# Substitutions in a nanobody against a Hyphomicrobiales histidine kinase

Target, histidine kinase (possibly a single domain): MIEPDRVEHAPPTSAPDVSKSGELISVPERDLLCALSYVHLACGQSAQSLALLRIAAREHSQDVDLLRILAYTLISEGLGDEALDVLDRLDVLDAQPSSRVPLTLLRSHALRQAGRMTEAREVFQRYVSLRGSAALVNQQ

Starting binder, a 116-residue nanobody (VHH): QLQLVESGGGLVQAGGSLRLSCTASGSTGGAGWFRQGPGKEREFVAYISSSGDSTYYADSVKGRFTISRDNAKNTLYLQMNSLKSEDTAVYYCAASRSHFSIDRVWGKGTRVTVSS

Predicted structure:
Amino acid sequence: MIEPDRVEHAPPTSAPDVSKSGELISVPERDLLCALSYVHLACGQSAQSLALLRIAAREHSQDVDLLRILAYTLISEGLGDEALDVLDRLDVLDAQPSSRVPLTLLRSHALRQAGRMTEAREVFQRYVSLRGSAALVNQQ
Amino acid sequence: QLQLVESGGGLVQAGGSLRLSCTASGSTGGAGWFRQGPGKEREFVAYISSSGDSTYYADSVKGRFTISRDNAKNTLYLQMNSLKSEDTAVYYCAASRSHFSIDRVWGKGTRVTVSS
């Protein structure tokens, strides 16, 4: 039974799935950790947000919504190498077409933080192309 | 175009072992294994980073399955030990290209049946 008192300030995507394996953190507990991490980010406390996200991601290593927030927060902390590891997982795990453009942009930032500038430029050029294609489809 | 081909599936008794292989037509970034059991949705099994340094497993297979890769051969492996009847599924490998996070590429799958 899902707890009715969970806090959902700004969930990043649609409603999360019910956990189907022997989870140590329930879906409402994960949502609470995400909500607390969002509050910390809004207060300029991204290091505290990251600490909570790392705990939640360890227990829910395949949760795409959680991994998206984790990647963003790692980049906000300047941890590009770790963010690239999370983005690589998202490339395999995240099936939503709407994620392609923002994830490509995040990868270019993470590559820049990791000092991989040639790759960062190539990925950024890809992002620009994807953004242009998405805009043209919407304006037809 | 990146292509992935799985092999190594078959029939095995509960408690037994199988090793699945996935050969890619070129270099890949992160890669993983998924499975789809009868009447179930496709579920995550295991992930390995492009370098092989990081691995992640679904709770249901942790301690029993090991993912690895040989980048010189463009091949991904899944060693499955202590197999159970609930491991019966079609196993798919998936990978991304290293420079683009646009589309995940899937193999055609290999069937694993665990008899009790």

The site was mostly helical. Target D88, R89 and D91 lay beside the hydrophobic V92 and L93, while target R100, T104, R107, E119, E122, V123 and R126 formed a largely charged surface. The starting binder engaged it through framework residues and its third complementarity-determining region (CDR3). Numbering is sequential along each chain and follows no antibody scheme.

All structures and binding effects were computed, and confirming them would take experiments. Each step was compared with the parent sequence, the best design up to that point.

## Step 1: Y47W+F100D

Computationally, the binder carrying Y47W+F100D bound less favorably than the parent sequence. Binder Y47, at the edge of CDR2, had rested against target D88, R89 and V92 and hydrogen-bonded to the R89 backbone. In CDR3, F100 had leaned on target R126. The variant could not be placed reliably and was dropped. Crowding by tryptophan or loss of the phenyl ring may have contributed.

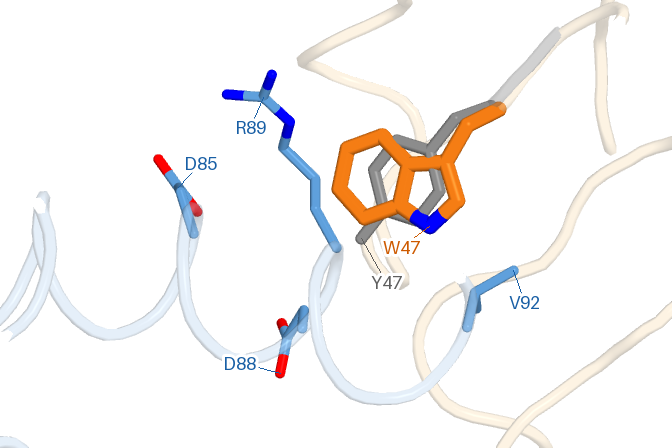
Y47W overlaid on the parent pose, with the old side chain gray, the new one orange, and target D85, D88, R89 and V92 blue. These views use one predicted model apiece and draw its polar contacts as dashes; the text counts only contacts that most of the models share.

## Step 2: G30R

With G30R in place, recognition of the target was predicted to deteriorate. Binder G30, in CDR1, had only grazed target V92. Arginine could in principle pair with the nearby target aspartates, but no dependable pose emerged to explain the result in this background. The parent sequence was retained.

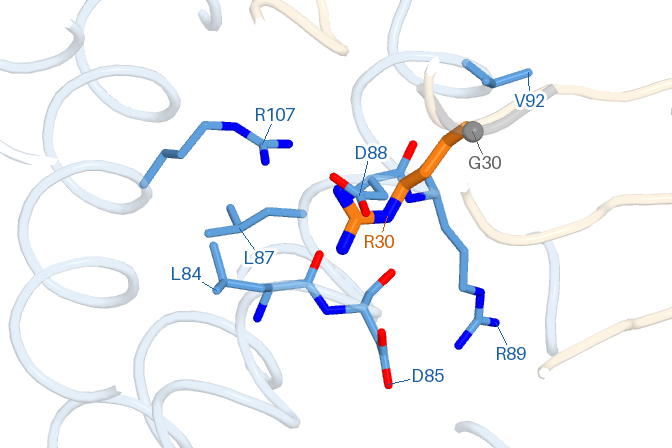
G30R overlaid on the parent pose near target D85, D88, R89, V92 and R107.

## Step 3: S96I+S101D

Per the model, S96I+S101D probably lowered affinity for the target. In CDR3, S96 had sat against target D91, and S101 had brushed target D91, T104 and R107. The new arrangement was uncertain, and the pair was dropped. An aspartate near target D91 might have been repelled, although neither substitution was isolated.

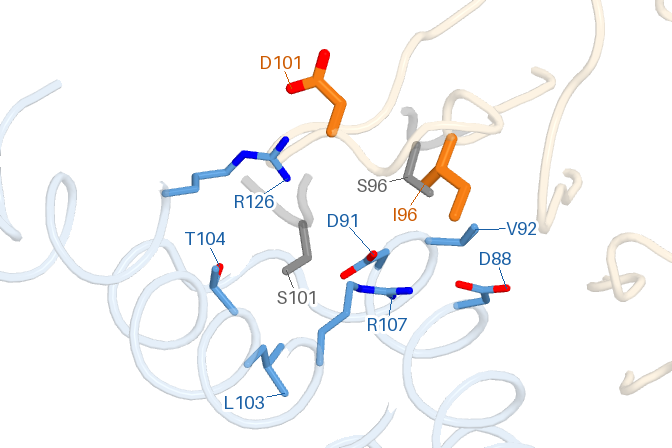
S96I+S101D with target D88, D91, V92, T104 and R107.

## Step 4: Y56E+H99M

In the calculation, the Y56E+H99M binder compared unfavorably with the parent sequence. Binder Y56, just past CDR2, had contacted target S61 and R89, while H99 in CDR3 had lightly touched target E119 and E122. Glutamate might have complemented target R89 in charge, but it gave up a broad aromatic face. Without a trustworthy pose the cause stayed open, and neither substitution was kept.

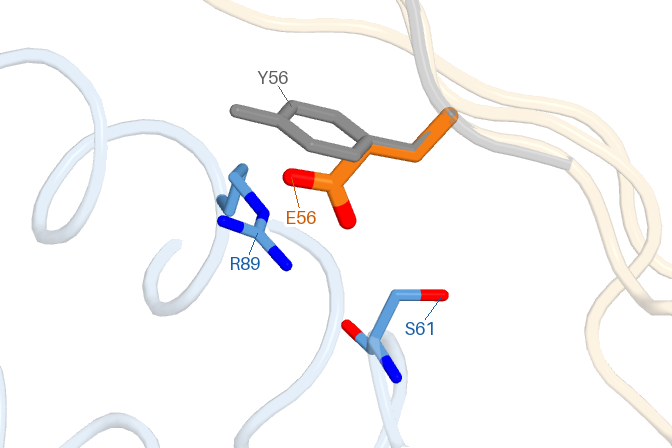
Y56E overlaid on the parent pose beside target S61 and R89.

## Step 5: S101R

Recognition was expected to worsen should S101R be made. The binder's small serine had lain close to target D91, T104 and R107, and the arginine variant had no well-defined placement. Since variants with either charge here had fared worse, limited room was a plausible inference. Binder S101 stayed.

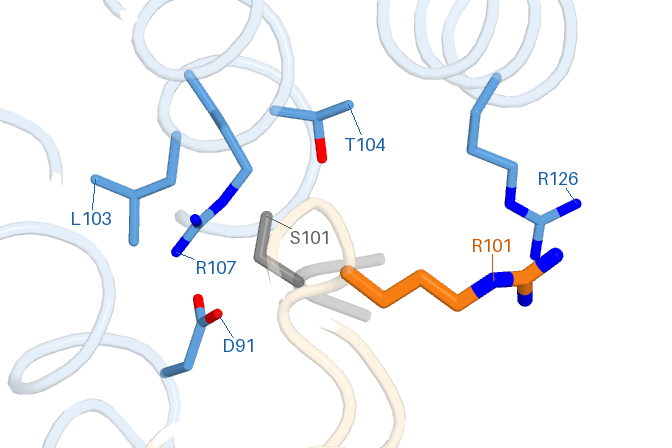
S101R overlaid on the parent pose among target D91, L103, T104, R107 and R126.

## Step 6: S96I+I102T

According to the model, S96I+I102T probably boosted affinity. Binder I96 lay against target D91 as serine had, but offered more nonpolar surface. Binder I102 had contacted target R126 and made a backbone hydrogen bond to target R100, whereas T102 only skimmed target D91, R100 and T104.

These lighter contacts did not explain the gain. Because S96I had also appeared in step 3, its partner substitution evidently mattered. Both substitutions entered the parent sequence.

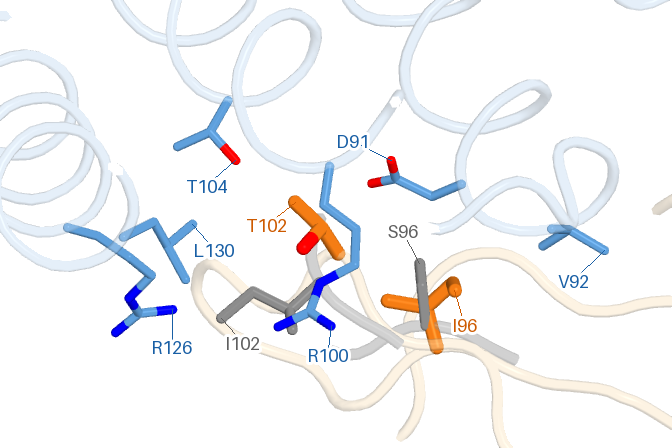
S96I+I102T with target D91, V92, R100, T104 and R126.

## Step 7: Y56L+I96Y+D103E

Computationally, the binder carrying Y56L+I96Y+D103E bound far less favorably than the parent sequence. Binder Y56 had met target S61 and R89, I96 had met target D91, and D103 in CDR3 had formed a salt bridge with target R100. No reliable complex was obtained, and the set was discarded. Tyrosine may have been too bulky at 96, or leucine a poor replacement for the ring at 56.

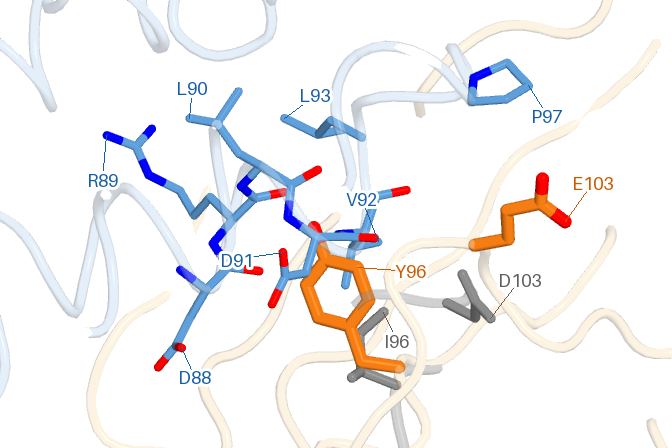
I96Y+D103E overlaid on the parent pose with target D88, R89, D91, V92 and L93.

## Step 8: D103E

With D103E alone, recognition was predicted to continue essentially unaltered. Binder E103 kept the negative charge on a longer side chain, but lost the salt bridge to target R100 and found no steady partner. That bridge therefore seemed dispensable, pointing to the other substitutions as the likelier trouble in step 7. The parent sequence was unchanged.

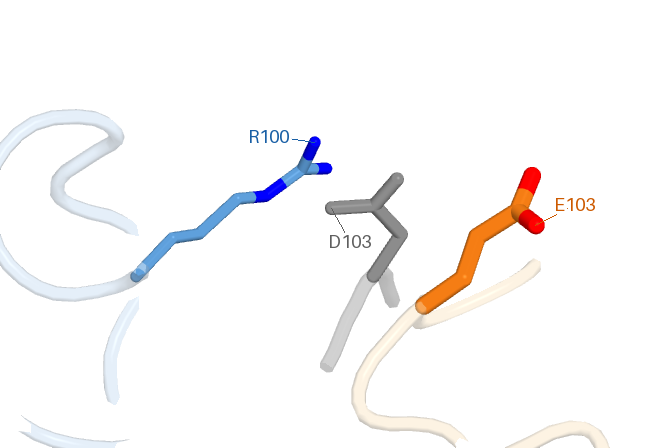
D103E with target R100.

## Step 9: Y47F+I96R+H99W

Per the model, Y47F+I96R+H99W probably lowered affinity sharply. Binder Y47 had covered target D88, R89 and V92, I96 had adjoined target D91, and H99 had lacked a stable contact. The variant removed a hydroxyl and added two large side chains, and its position was unresolved. Any attraction between arginine and target D91 was apparently insufficient, and none of the three was kept.

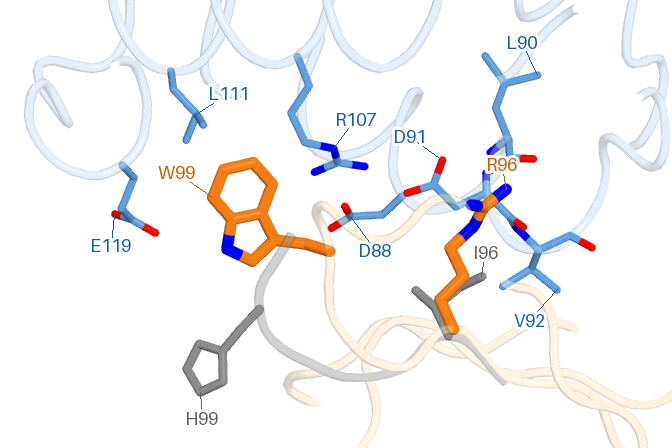
I96R+H99W overlaid on the parent pose near target D88, D91, V92, R107 and E119.

## Step 10: T28I+G30R+F100T

The computed binding of T28I+G30R+F100T compared favorably with that of the parent sequence. Where glycine had scarcely reached target V92, binder R30 lay against target D88, D91 and V92 and formed salt bridges with both aspartates, despite the nearby positive charge of target R107. Binder T100 kept the contact F100 had made with target E119 and exchanged target R126 for V123. Position 28 in CDR1 had no persistent contact before or after.

The salt bridges offered an appealing explanation, but G30R alone had lost ground in step 2. Any benefit presumably depended on the accompanying substitutions or those from step 6. All three were carried forward.

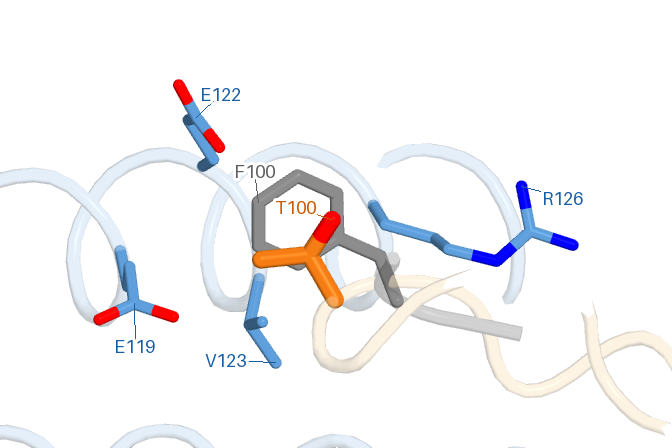
F100T with target E119, E122, V123 and R126.

## Step 11: I96N

Recognition was expected to deteriorate severely should I96N be made. Binder I96 had pressed against target D91, and the asparagine variant yielded no credible pose. The two side chains are similar in size, so isoleucine's branched, nonpolar character probably mattered in this background, even beside an acidic residue. I96 was retained.

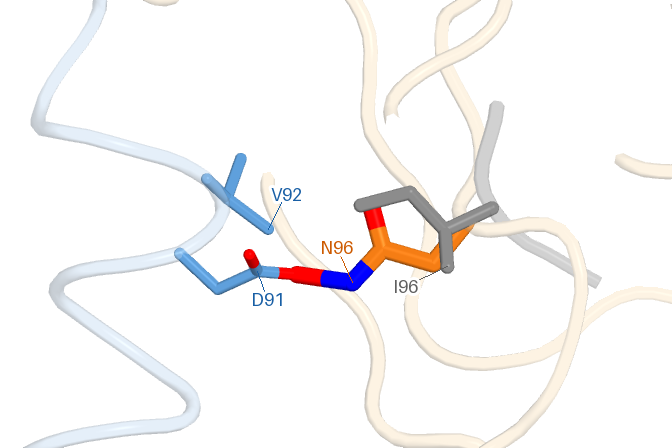
I96N with target D91 and V92.

## Step 12: Y56W+I96T+H99Q

The model indicated that Y56W+I96T+H99Q probably reduced affinity greatly. Binder Y56 had rested on target R89, I96 on target D91, and H99 had just reached target R107 and E119. The new contacts could not be assigned, and the set was dropped. Threonine preserved branching at 96 but was smaller and more polar, which echoed step 11 without clearing the other two substitutions.

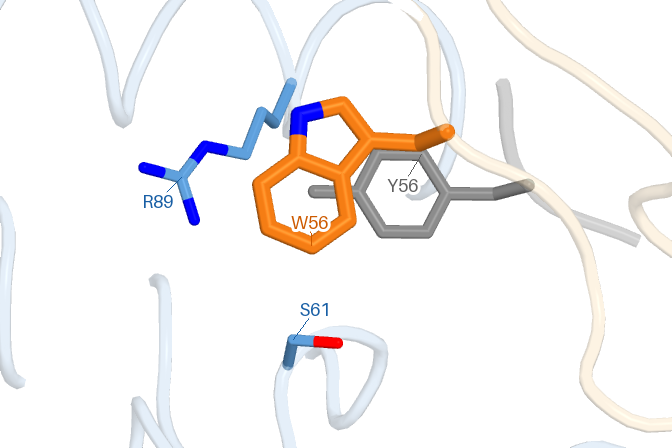
Y56W with target S61 and R89.

## Step 13: Y47A+I96V+T102F

Computationally, the Y47A+I96V+T102F binder bound much less favorably than the parent sequence. Alanine removed the ring that had covered target D88, R89 and V92, and valine shortened the side chain facing target D91. Phenylalanine added bulk where binder T102 had lightly met target D91, R100, T104, R107 and R126. Lost packing and crowding were both possible, but the pose was indeterminate. The parent sequence stood.

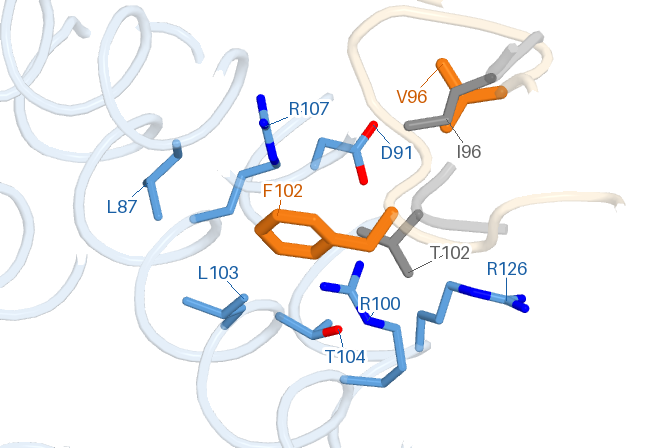
I96V+T102F with target D91, R100, T104, R107 and R126.

## Step 14: H99S

With H99S made, recognition was predicted to improve. Binder H99 had made only glancing contact with target R107 and E119. S99 hydrogen-bonded to target E119 and, through its backbone, to target R107. The smaller polar side chain probably let CDR3 settle into better hydrogen-bonding geometry, and it was carried forward.

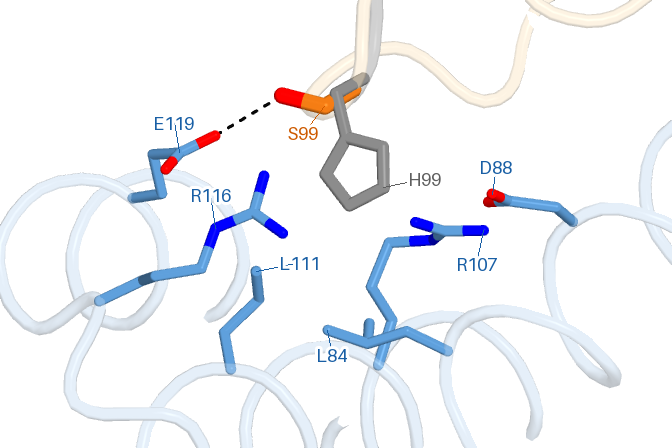
H99S with target D88, R107, L111, R116 and E119.

## Step 15: G29S+D103E

Per the model, G29S+D103E probably raised affinity. Binder position 29, in CDR1, made no lasting contact as either residue. Binder D103 had by now formed a salt bridge with target R126, whereas E103 merely brushed target R100. The backbone hydrogen bond from binder S99 to target R107 also disappeared.

The contacts did not account for the improvement. Serine may have restrained CDR1, since D103E alone had been neutral in an earlier background, but G29S was never tested separately. Both were kept.

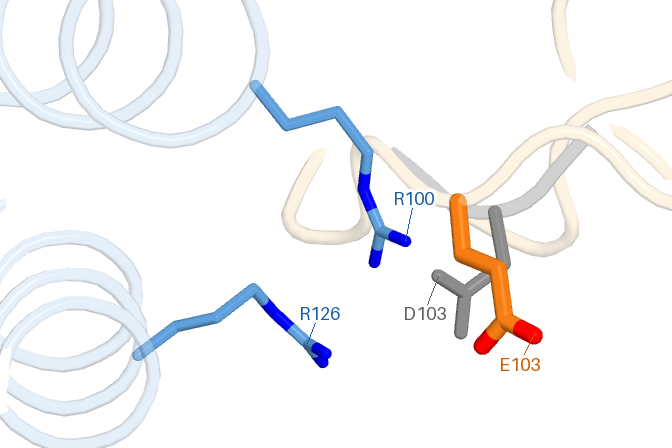
D103E with target R100 and R126.

## Step 16: Y56W+S99N+R104Y

In the calculation, the binder carrying Y56W+S99N+R104Y bound far less favorably than the parent sequence. Binder Y56 had contacted target R89, and S99 had hydrogen-bonded to target E119. Binder R104, late in CDR3, had lain against target V92 and hydrogen-bonded to its backbone. Larger or differently shaped side chains could have disturbed any of these interactions. No convincing pose distinguished the possibilities, and the set was discarded.

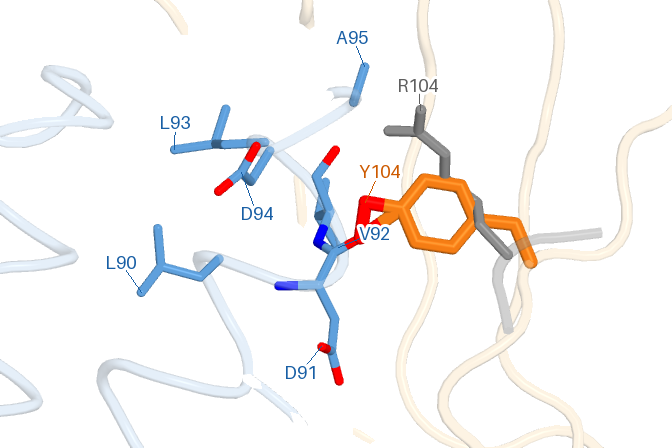
R104Y with target D91, V92, L93, D94 and A95.

## The resulting design

Best sequence overall: QLQLVESGGGLVQAGGSLRLSCTASGSISRAGWFRQGPGKEREFVAYISSSGDSTYYADSVKGRFTISRDNAKNTLYLQMNSLKSEDTAVYYCAAIRSSTSTERVWGKGTRVTVSS

This binder carried T28I+G29S+G30R+S96I+H99S+F100T+I102T+D103E. Its predicted binding was far better than that of the starting design, and its interface was modelled with confidence.

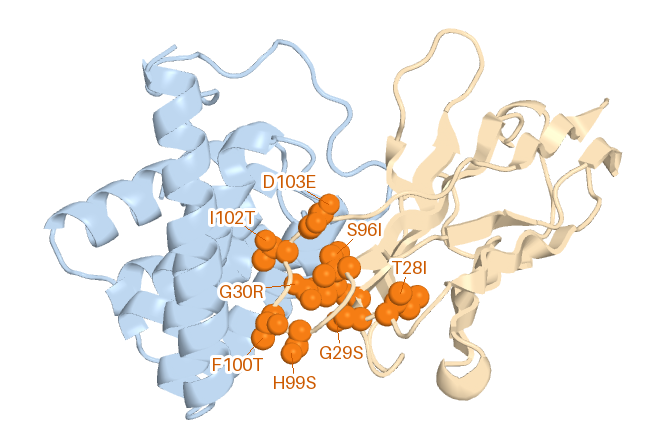
The whole final complex, with the target pale blue, the binder pale orange and side chains that differ from the start as orange spheres.

## What this target wants from a binder

The predictions favored broad coverage of target D88 through L93. Binder R30, F34, Y47, I96 and R104 converged on target V92, while the aromatic F44 met target Q62 and L93, and Y47 and Y56 met target R89. Nonpolar isoleucine at binder 96 had direct support from a single substitution. Arginine at 30 paired with target D88 and D91, but was favored only in combination.

Across the rest of the site, the predictions favored small hydroxyl-bearing side chains in CDR3. In the final complex, binder S99 hydrogen-bonded to target E119, T100 to target E122 and through its backbone to target R126, and T102 to target T104. Of these substitutions, only H99S was isolated. Binder position 103 accepted either acidic residue.

The predictions argued against asparagine at binder 96 and arginine at 101. Every variant replacing binder Y47, Y56 or R104 also fared worse, though always alongside other substitutions, so preserving those side chains was the cautious reading. A nearby opposite charge on the target was not enough on its own to make a charged substitution favorable.